Antibody side-chain replacements against a molybdopterin synthase sulfur carrier subunit

The target was the molybdopterin synthase sulfur carrier subunit from an unclassified Flavihumibacter, with this sequence: MNEQELQIQVFGQLTEVIGKTNINLPYTGTTGQFKTALLQAYPALANNRFVIAVDKQVLQEDGVILPGAKIALLPPFSGG

The starting antibody Fv, numbered sequentially along each chain, was: VH: EVQLLESGPELVRLGASVKVSCKASGYTFTDYEIYWVKQSHGKSLEWIGYIVPEYDITSYNQKFKGKATLTVDKSSSTAFMHLNSLTSEDSAVYYCARSSRDDDTGPVTFYWGQGTSVTVSS VL: DIVMTQAAPSVPVTPGESVSISCRSSKSLLKYGGVELLYWFLQRPGQSPQLLIYRVSNRASGVPDRFSGSGSGTAFTLRISKVEAEDVGVYYCMQGEYLPYTFGGGTKLDVK

Predicted structure:
Amino acid sequence: MNEQELQIQVFGQLTEVIGKTNINLPYTGTTGQFKTALLQAYPALANNRFVIAVDKQVLQEDGVILPGAKIALLPPFSGG
Amino acid sequence: EVQLLESGPELVRLGASVKVSCKASGYTFTDYEIYWVKQSHGKSLEWIGYIVPEYDITSYNQKFKGKATLTVDKSSSTAFMHLNSLTSEDSAVYYCARSSRDDDTGPVTFYWGQGTSVTVSS
Amino acid sequence: DIVMTQAAPSVPVTPGESVSISCRSSKSLLKYGGVELLYWFLQRPGQSPQLLIYRVSNRASGVPDRFSGSGSGTAFTLRISKVEAEDVGVYYCMQGEYLPYTFGGGTKLDVK
Repeated sequence: MNEQELQIQVFGQLTEVIGKTNINLPYTGTTGQFKTALLQAYPALANNRFVIAVDKQVLQEDGVILPGAKIALLPPFSGG
Repeated sequence: EVQLLESGPELVRLGASVKVSCKASGYTFTDYEIYWVKQSHGKSLEWIGYIVPEYDITSYNQKFKGKATLTVDKSSSTAFMHLNSLTSEDSAVYYCARSSRDDDTGPVTFYWGQGTSVTVSS
Repeated sequence: DIVMTQAAPSVPVTPGESVSISCRSSKSLLKYGGVELLYWFLQRPGQSPQLLIYRVSNRASGVPDRFSGSGSGTAFTLRISKVEAEDVGVYYCMQGEYLPYTFGGGTKLDVK
């Protein structure tokens, strides 16, 4: 069966941790599932804080990721 | 070649506002965040914050929250920093900078604007 | 905020000599399995900063071999072997591990 992939753009210091500016992972339907898959693929991120943006929206809590969504990994935001 | 060209020097009055521009060229503007850095005369560098142009998402050093507002215009590949309610403490050189890898696996690079001098006068 | 301390505000040096510039962080930059985000910049008189070293010990593109970085945890060193007249300027360390990102106070290399 056709399997969709998430296209992920990496920003800031996270590119130094991952070693790439763009990565792909198999589709996952929630940010929790996505984080699990991400850390399995890139264990070096385990002790790095990062923020997930989905379709230009920063997710504050575990959220839904729709097929075809554009994902960004951002360095953490300071308190505002 | 990657370049960040900042707007020219500003002489502004106490309590006024100023908007510094940073025009990027030589790369895909939306692929990298833009950092802003303050350097007061004879002092070290202070990180103000960054903006991610593709997402129009900002992060600020708490010291500058409420003082600085970062925006972009993607159609002109230009980043802006707006400083409000200017005091003598805001007199400084302000840099924009782009950081991160130029390609997927290359070395880390930093590109700096030439700096914008802001002088606040009474 | 993480304080980055460069204890020497100025270091005199004669061309051809080697010099070391120290930087200390108020908190360890070392994480489990991790990358230490410690940078060195040079600001020559009247110029913008330029990156010399990233991730403690990696030279940025176009930076000569005579520049090297070392250290871990809370203590870091930039070494310049065979100093040249063009190396004059102020050297800053910066940590990019914790927000807000912070710079050291700078060390001026005074080439005589």

All structures and binding effects here were predicted by computer, not measured.

The first design combined heavy-chain Thr105 to Ile with heavy-chain Val108 to Pro, and the predicted interface was less stable than the starting one. In CDR-H3, Val108 had rested against target Glu16, while Thr105 had no lasting contact. The variant could not be placed reliably on the target. Proline may have distorted the loop, but neither replacement was tested alone.

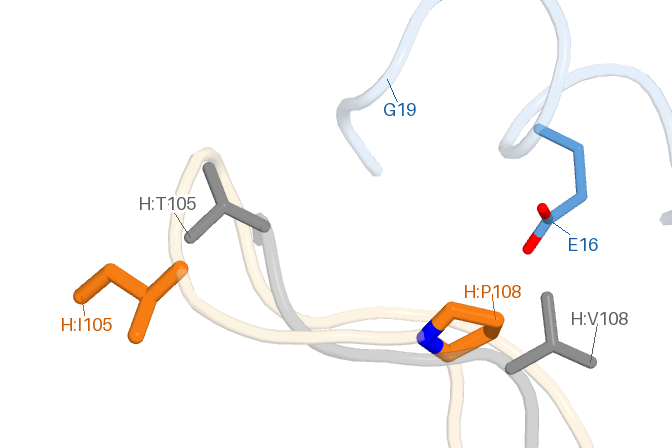
Heavy-chain Thr105 to Ile and Val108 to Pro near target Glu16 and Gly19, with old side chains gray, new ones orange and target residues blue. Only one of the repeated predictions is pictured each time, with dashes for its possible hydrogen bonds; a bond that most other predictions lack is treated as absent in the text.

Following light-chain Val35 to Ile, the target was predicted to be bound about as well as by the incumbent, still the starting antibody. Both side chains lay against target Val17 from CDR-L1, so the extra carbon apparently added little. Valine stayed.

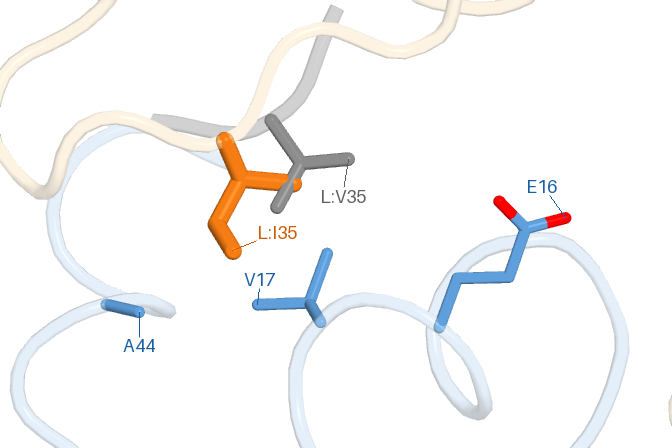
Light-chain Val35 to Ile with target Glu16, Val17 and Ala44.

Heavy-chain Glu54 to Ser lowered the predicted affinity. This CDR-H2 glutamate had leaned on target Lys56, and the serine variant gave no trustworthy bound structure. A short, neutral side chain plausibly lost both the reach and the charge that suited the lysine.

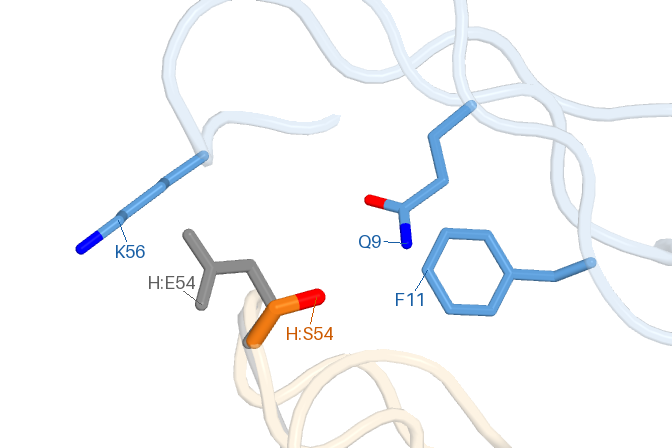
Heavy-chain Glu54 to Ser, overlaid on the earlier design's pose, with target Gln9, Phe11 and Lys56.

In terms of predicted binding, heavy-chain Tyr32 to Arg together with heavy-chain Asp56 to Pro was an improvement over the incumbent. In CDR-H1, Tyr32 had only grazed target Phe11, whereas arginine lay against Phe11 and Thr21 and hydrogen-bonded to the Val10 backbone. Heavy-chain position 56 made no persistent contact as either residue. Elsewhere, heavy-chain Arg101 gained a salt bridge to target Glu16, and heavy-chain Asp31 lost its hydrogen bond to target Gln9. The new arginine offered the more visible explanation, but proline could have helped by stiffening CDR-H2. Both were carried forward.

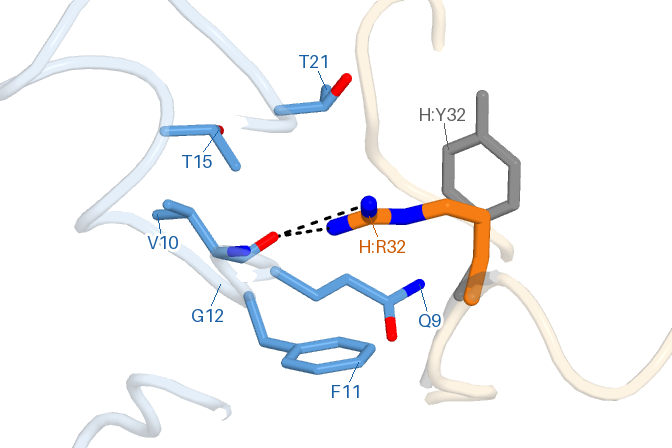
Heavy-chain Tyr32 to Arg with target Val10, Phe11, Thr21 and their neighbours.

By the model's reckoning, the light-chain Tyr98 to Glu variant was a stronger binder than the incumbent, and it took over. The CDR-L3 tyrosine had no stable contact, and glutamate merely brushed target Gln13 and Ser78. Its neighbours did more: the backbones of light-chain Glu97 and Leu99 gained hydrogen bonds to Gln13 and Ser78 respectively, although some hydrogen bonds elsewhere disappeared. The benefit may have come from how the loop settled.

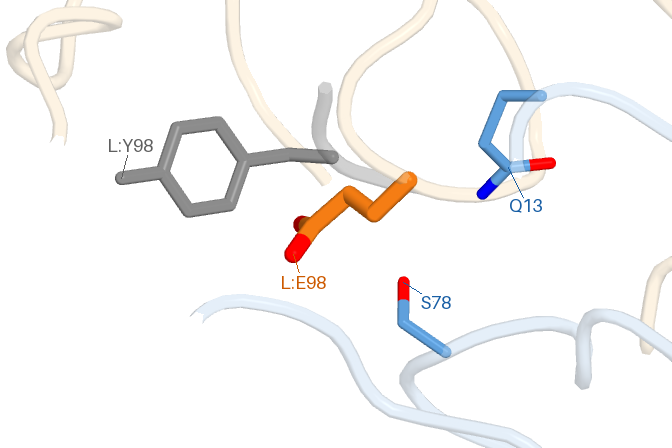
Light-chain Tyr98 to Glu with target Gln13 and Ser78.

The modelled interface after light-chain Tyr39 to Gly was less stable. This CDR-L1 tyrosine had only light contact with target Glu16 in the incumbent, and glycine had none. More distant packing was lost too, including heavy-chain Tyr50 against target Phe77, suggesting that the ring helped support the wider binding surface.

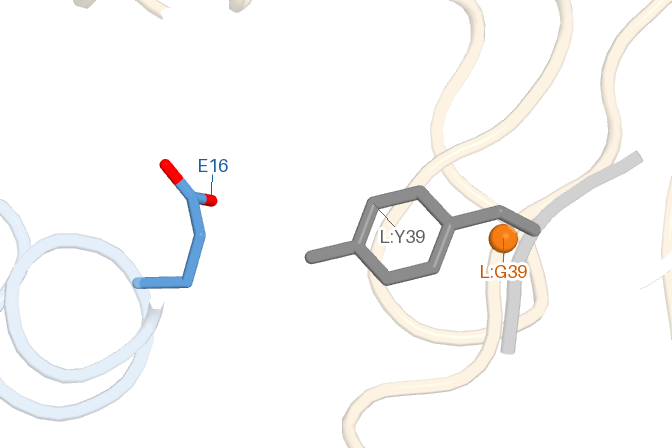
Light-chain Tyr39 to Gly with target Glu16.

With heavy-chain Arg101 to His, the target was expected to be held about as well as before. Histidine gave up the salt bridge from CDR-H3 to target Glu16, while light-chain Tyr39 picked up a hydrogen bond to that glutamate, perhaps compensating. The incumbent kept its arginine.

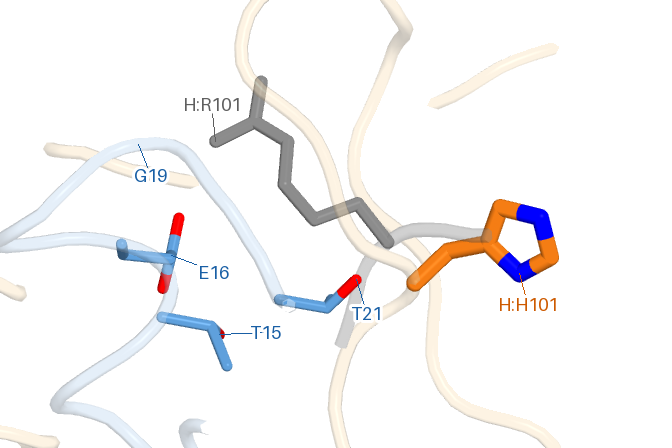
Heavy-chain Arg101 to His with target Thr15, Glu16, Gly19 and Thr21.

Pairing heavy-chain Asp104 to Met with light-chain Tyr39 to Gly sharply lowered the predicted affinity. Aspartate in CDR-H3 had sat against target Lys20; methionine touched both Gly19 and Lys20 but offered no complementary charge. Glycine again left target Glu16 untouched, and light-chain Glu97 and Tyr101 lost their hydrogen bonds to target Gln13. Since the glycine alone had cost less, methionine probably added to the damage, at least in this combination.

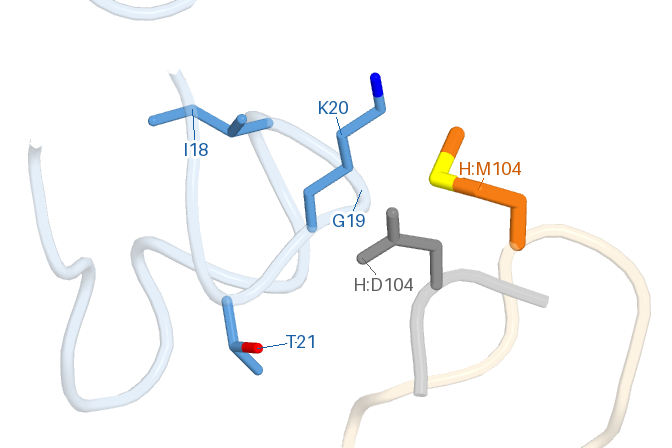
Heavy-chain Asp104 to Met with target Ile18, Gly19, Lys20 and Thr21.

For predicted binding, heavy-chain Ser100 to Val was neither a gain nor a loss. The CDR-H3 serine had no consistent contact in the incumbent, and valine just skimmed target Thr15 and Glu16, presumably burying too little to matter. It was not kept.

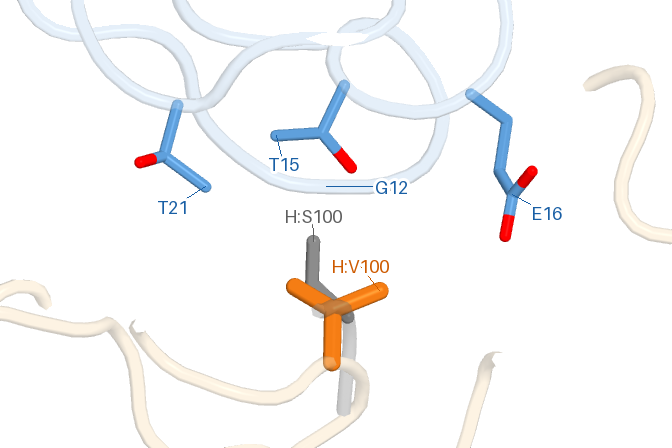
Heavy-chain Ser100 to Val with target Gly12, Thr15, Glu16 and Thr21.

The model rated the light-chain Gly96 to Ser variant about as good a binder as the incumbent. Glycine in CDR-L3 had faint contact with target Gln13, and serine extended that to Glu16. Light-chain Tyr39 regained its hydrogen bond to Glu16, but with no net benefit the incumbent stood.

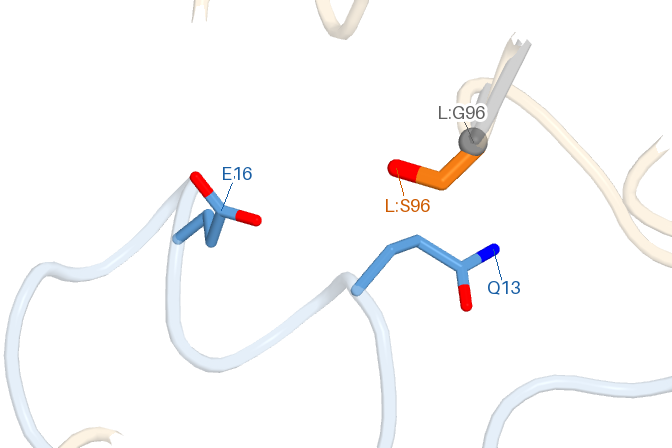
Light-chain Gly96 to Ser with target Gln13 and Glu16.

After heavy-chain Val108 to Leu, the interface was predicted to be less stable. Leucine still rested on target Glu16, but heavy-chain Tyr55 lost contact with target Ala72, and light-chain Leu99 lost a hydrogen bond to target Ser78. The larger side chain may have nudged the target out of place.

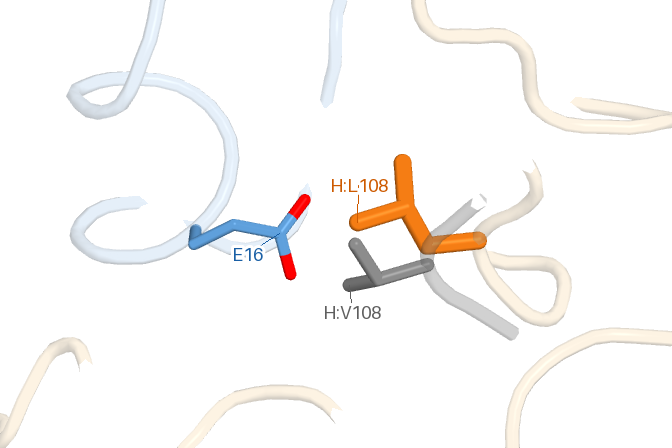
Heavy-chain Val108 to Leu with target Glu16.

Following light-chain Pro100 to Met, the target was expected to be bound less well than by the incumbent. The CDR-L3 proline had nestled against target Phe77, and methionine failed to hold any contact. Heavy-chain Tyr50 also lost Phe77, though heavy-chain Ile57 gained it. Proline's rigid ring probably supplied both a surface for the phenylalanine and the loop shape to present it.

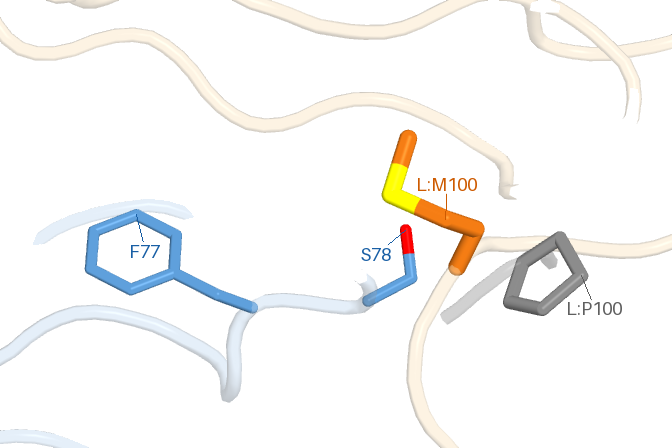
Light-chain Pro100 to Met with target Phe77 and Ser78.

Light-chain Gly96 to Lys left the predicted affinity essentially unchanged. Unlike glycine, lysine lay along target Gln13 and formed a salt bridge with Glu16, and light-chain Tyr39 again hydrogen-bonded to Glu16. These added contacts did not explain the flat result, though desolvating and ordering a lysine can offset what it gains. Glycine remained.

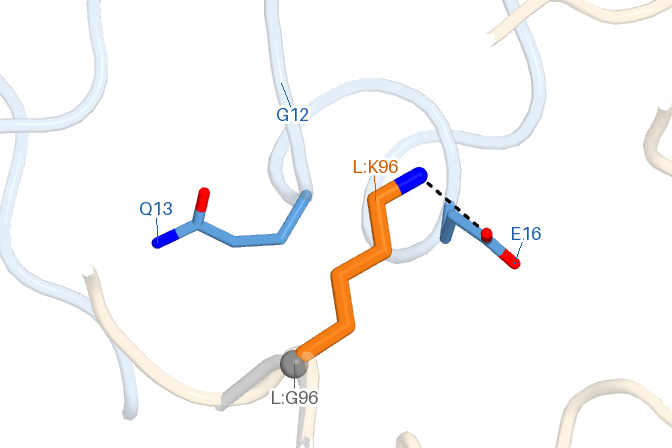
Light-chain Gly96 to Lys with target Gly12, Gln13 and Glu16.

In terms of modelled binding, heavy-chain Ser99 to Arg was a step up from the incumbent. Serine had made no regular contact from CDR-H3, but arginine reached across target Gly12 and Gln13 to form a salt bridge with Glu16. Light-chain Tyr39 also packed against and hydrogen-bonded to Glu16, while light-chain Leu99 let go of target Pro76. Given the neutral result for light-chain Lys96, placement and packing probably mattered as well as charge. This design became the incumbent.

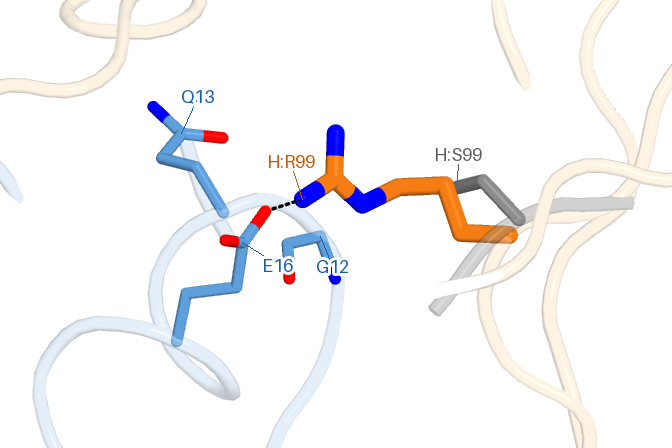
Heavy-chain Ser99 to Arg with target Gly12, Gln13 and Glu16.

By the model's reckoning, the variant with heavy-chain Tyr55 to Phe and heavy-chain Arg99 to Ser was a weaker binder than the incumbent. Phenylalanine preserved the CDR-H2 tyrosine's packing on target Lys56 and Ala72. Serine surrendered all the arginine's contacts, and light-chain Tyr39 disengaged from target Glu16, although heavy-chain Arg101 bridged to it instead. Undoing the previous gain was the likely cause, leaving the value of the tyrosine hydroxyl unresolved.

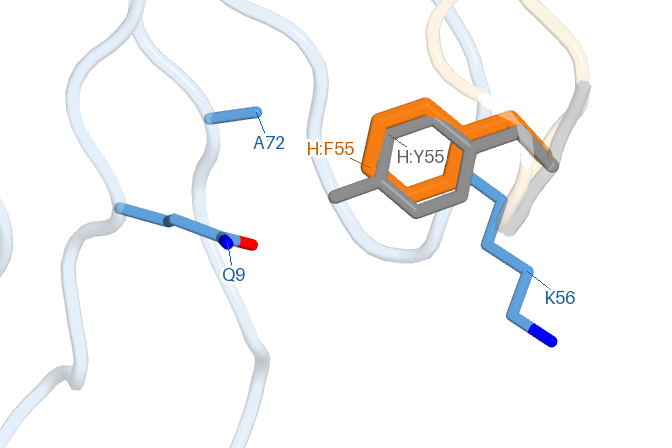
Heavy-chain Tyr55 to Phe with target Gln9, Lys56 and Ala72.

With heavy-chain Glu33 to Phe and light-chain Tyr39 to Arg, the predicted interface was far less stable. Glu33 in CDR-H1 had lain against target Phe11 and hydrogen-bonded to the Gly12 backbone, while Tyr39 had engaged target Glu16. No dependable complex emerged for the variant. A phenylalanine side chain could not have made that hydrogen bond, and another arginine might have crowded Glu16, but their effects could not be separated.

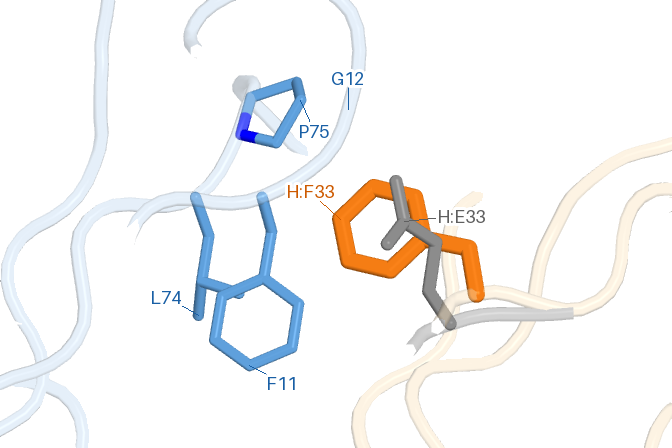
Heavy-chain Glu33 to Phe with target Phe11, Gly12, Leu74 and Pro75.

The best design overall carried heavy-chain Tyr32 to Arg, Asp56 to Pro and Ser99 to Arg, plus light-chain Tyr98 to Glu. It was predicted to bind far better than the starting antibody, with a confidently modelled interface. Its sequence was: VH: EVQLLESGPELVRLGASVKVSCKASGYTFTDREIYWVKQSHGKSLEWIGYIVPEYPITSYNQKFKGKATLTVDKSSSTAFMHLNSLTSEDSAVYYCARRSRDDDTGPVTFYWGQGTSVTVSS VL: DIVMTQAAPSVPVTPGESVSISCRSSKSLLKYGGVELLYWFLQRPGQSPQLLIYRVSNRASGVPDRFSGSGSGTAFTLRISKVEAEDVGVYYCMQGEELPYTFGGGTKLDVK

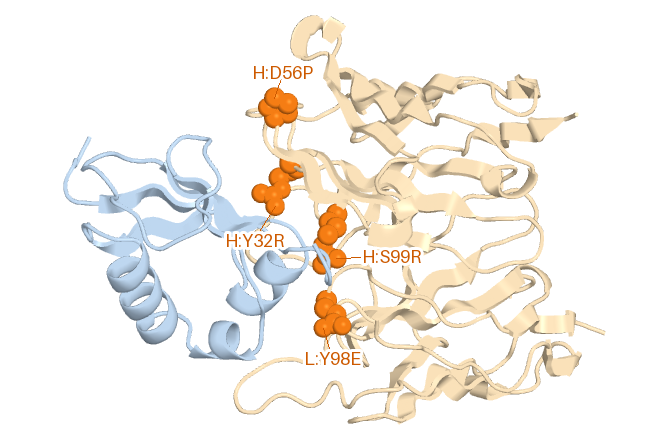
The whole final complex, with the target pale blue, the binder pale orange and side chains that differ from the start as orange spheres.

Around the target's helical Gln13 and Glu16, the predictions favored a long cation, heavy-chain Arg99, alongside hydrogen-bonding aromatics, light-chain Tyr39 and Tyr101, and a compact heavy-chain Val108. At target Val10 to Gly12, they favored side chains able both to pack and to bond to the backbone, as heavy-chain Arg32 and Glu33 did, with the arginine tested only alongside heavy-chain Pro56. Target Phe77 was best met by rings, heavy-chain Tyr50 and light-chain Pro100, and light-chain Glu98 seemed to help the CDR-L3 backbone engage target Gln13 and Ser78. Acidic heavy-chain Glu54 and Asp104 appeared worth keeping for target Lys56 and Lys20, although Glu54 was not among the final design's contacts.

The predictions argued against removing the ring at light-chain Tyr39, swapping light-chain Pro100 for a flexible side chain, or enlarging heavy-chain Val108. Slight extra contacts at the edges brought no predicted gain, and even a salt bridge to target Glu16 paid off from only one of the positions where it was directly introduced.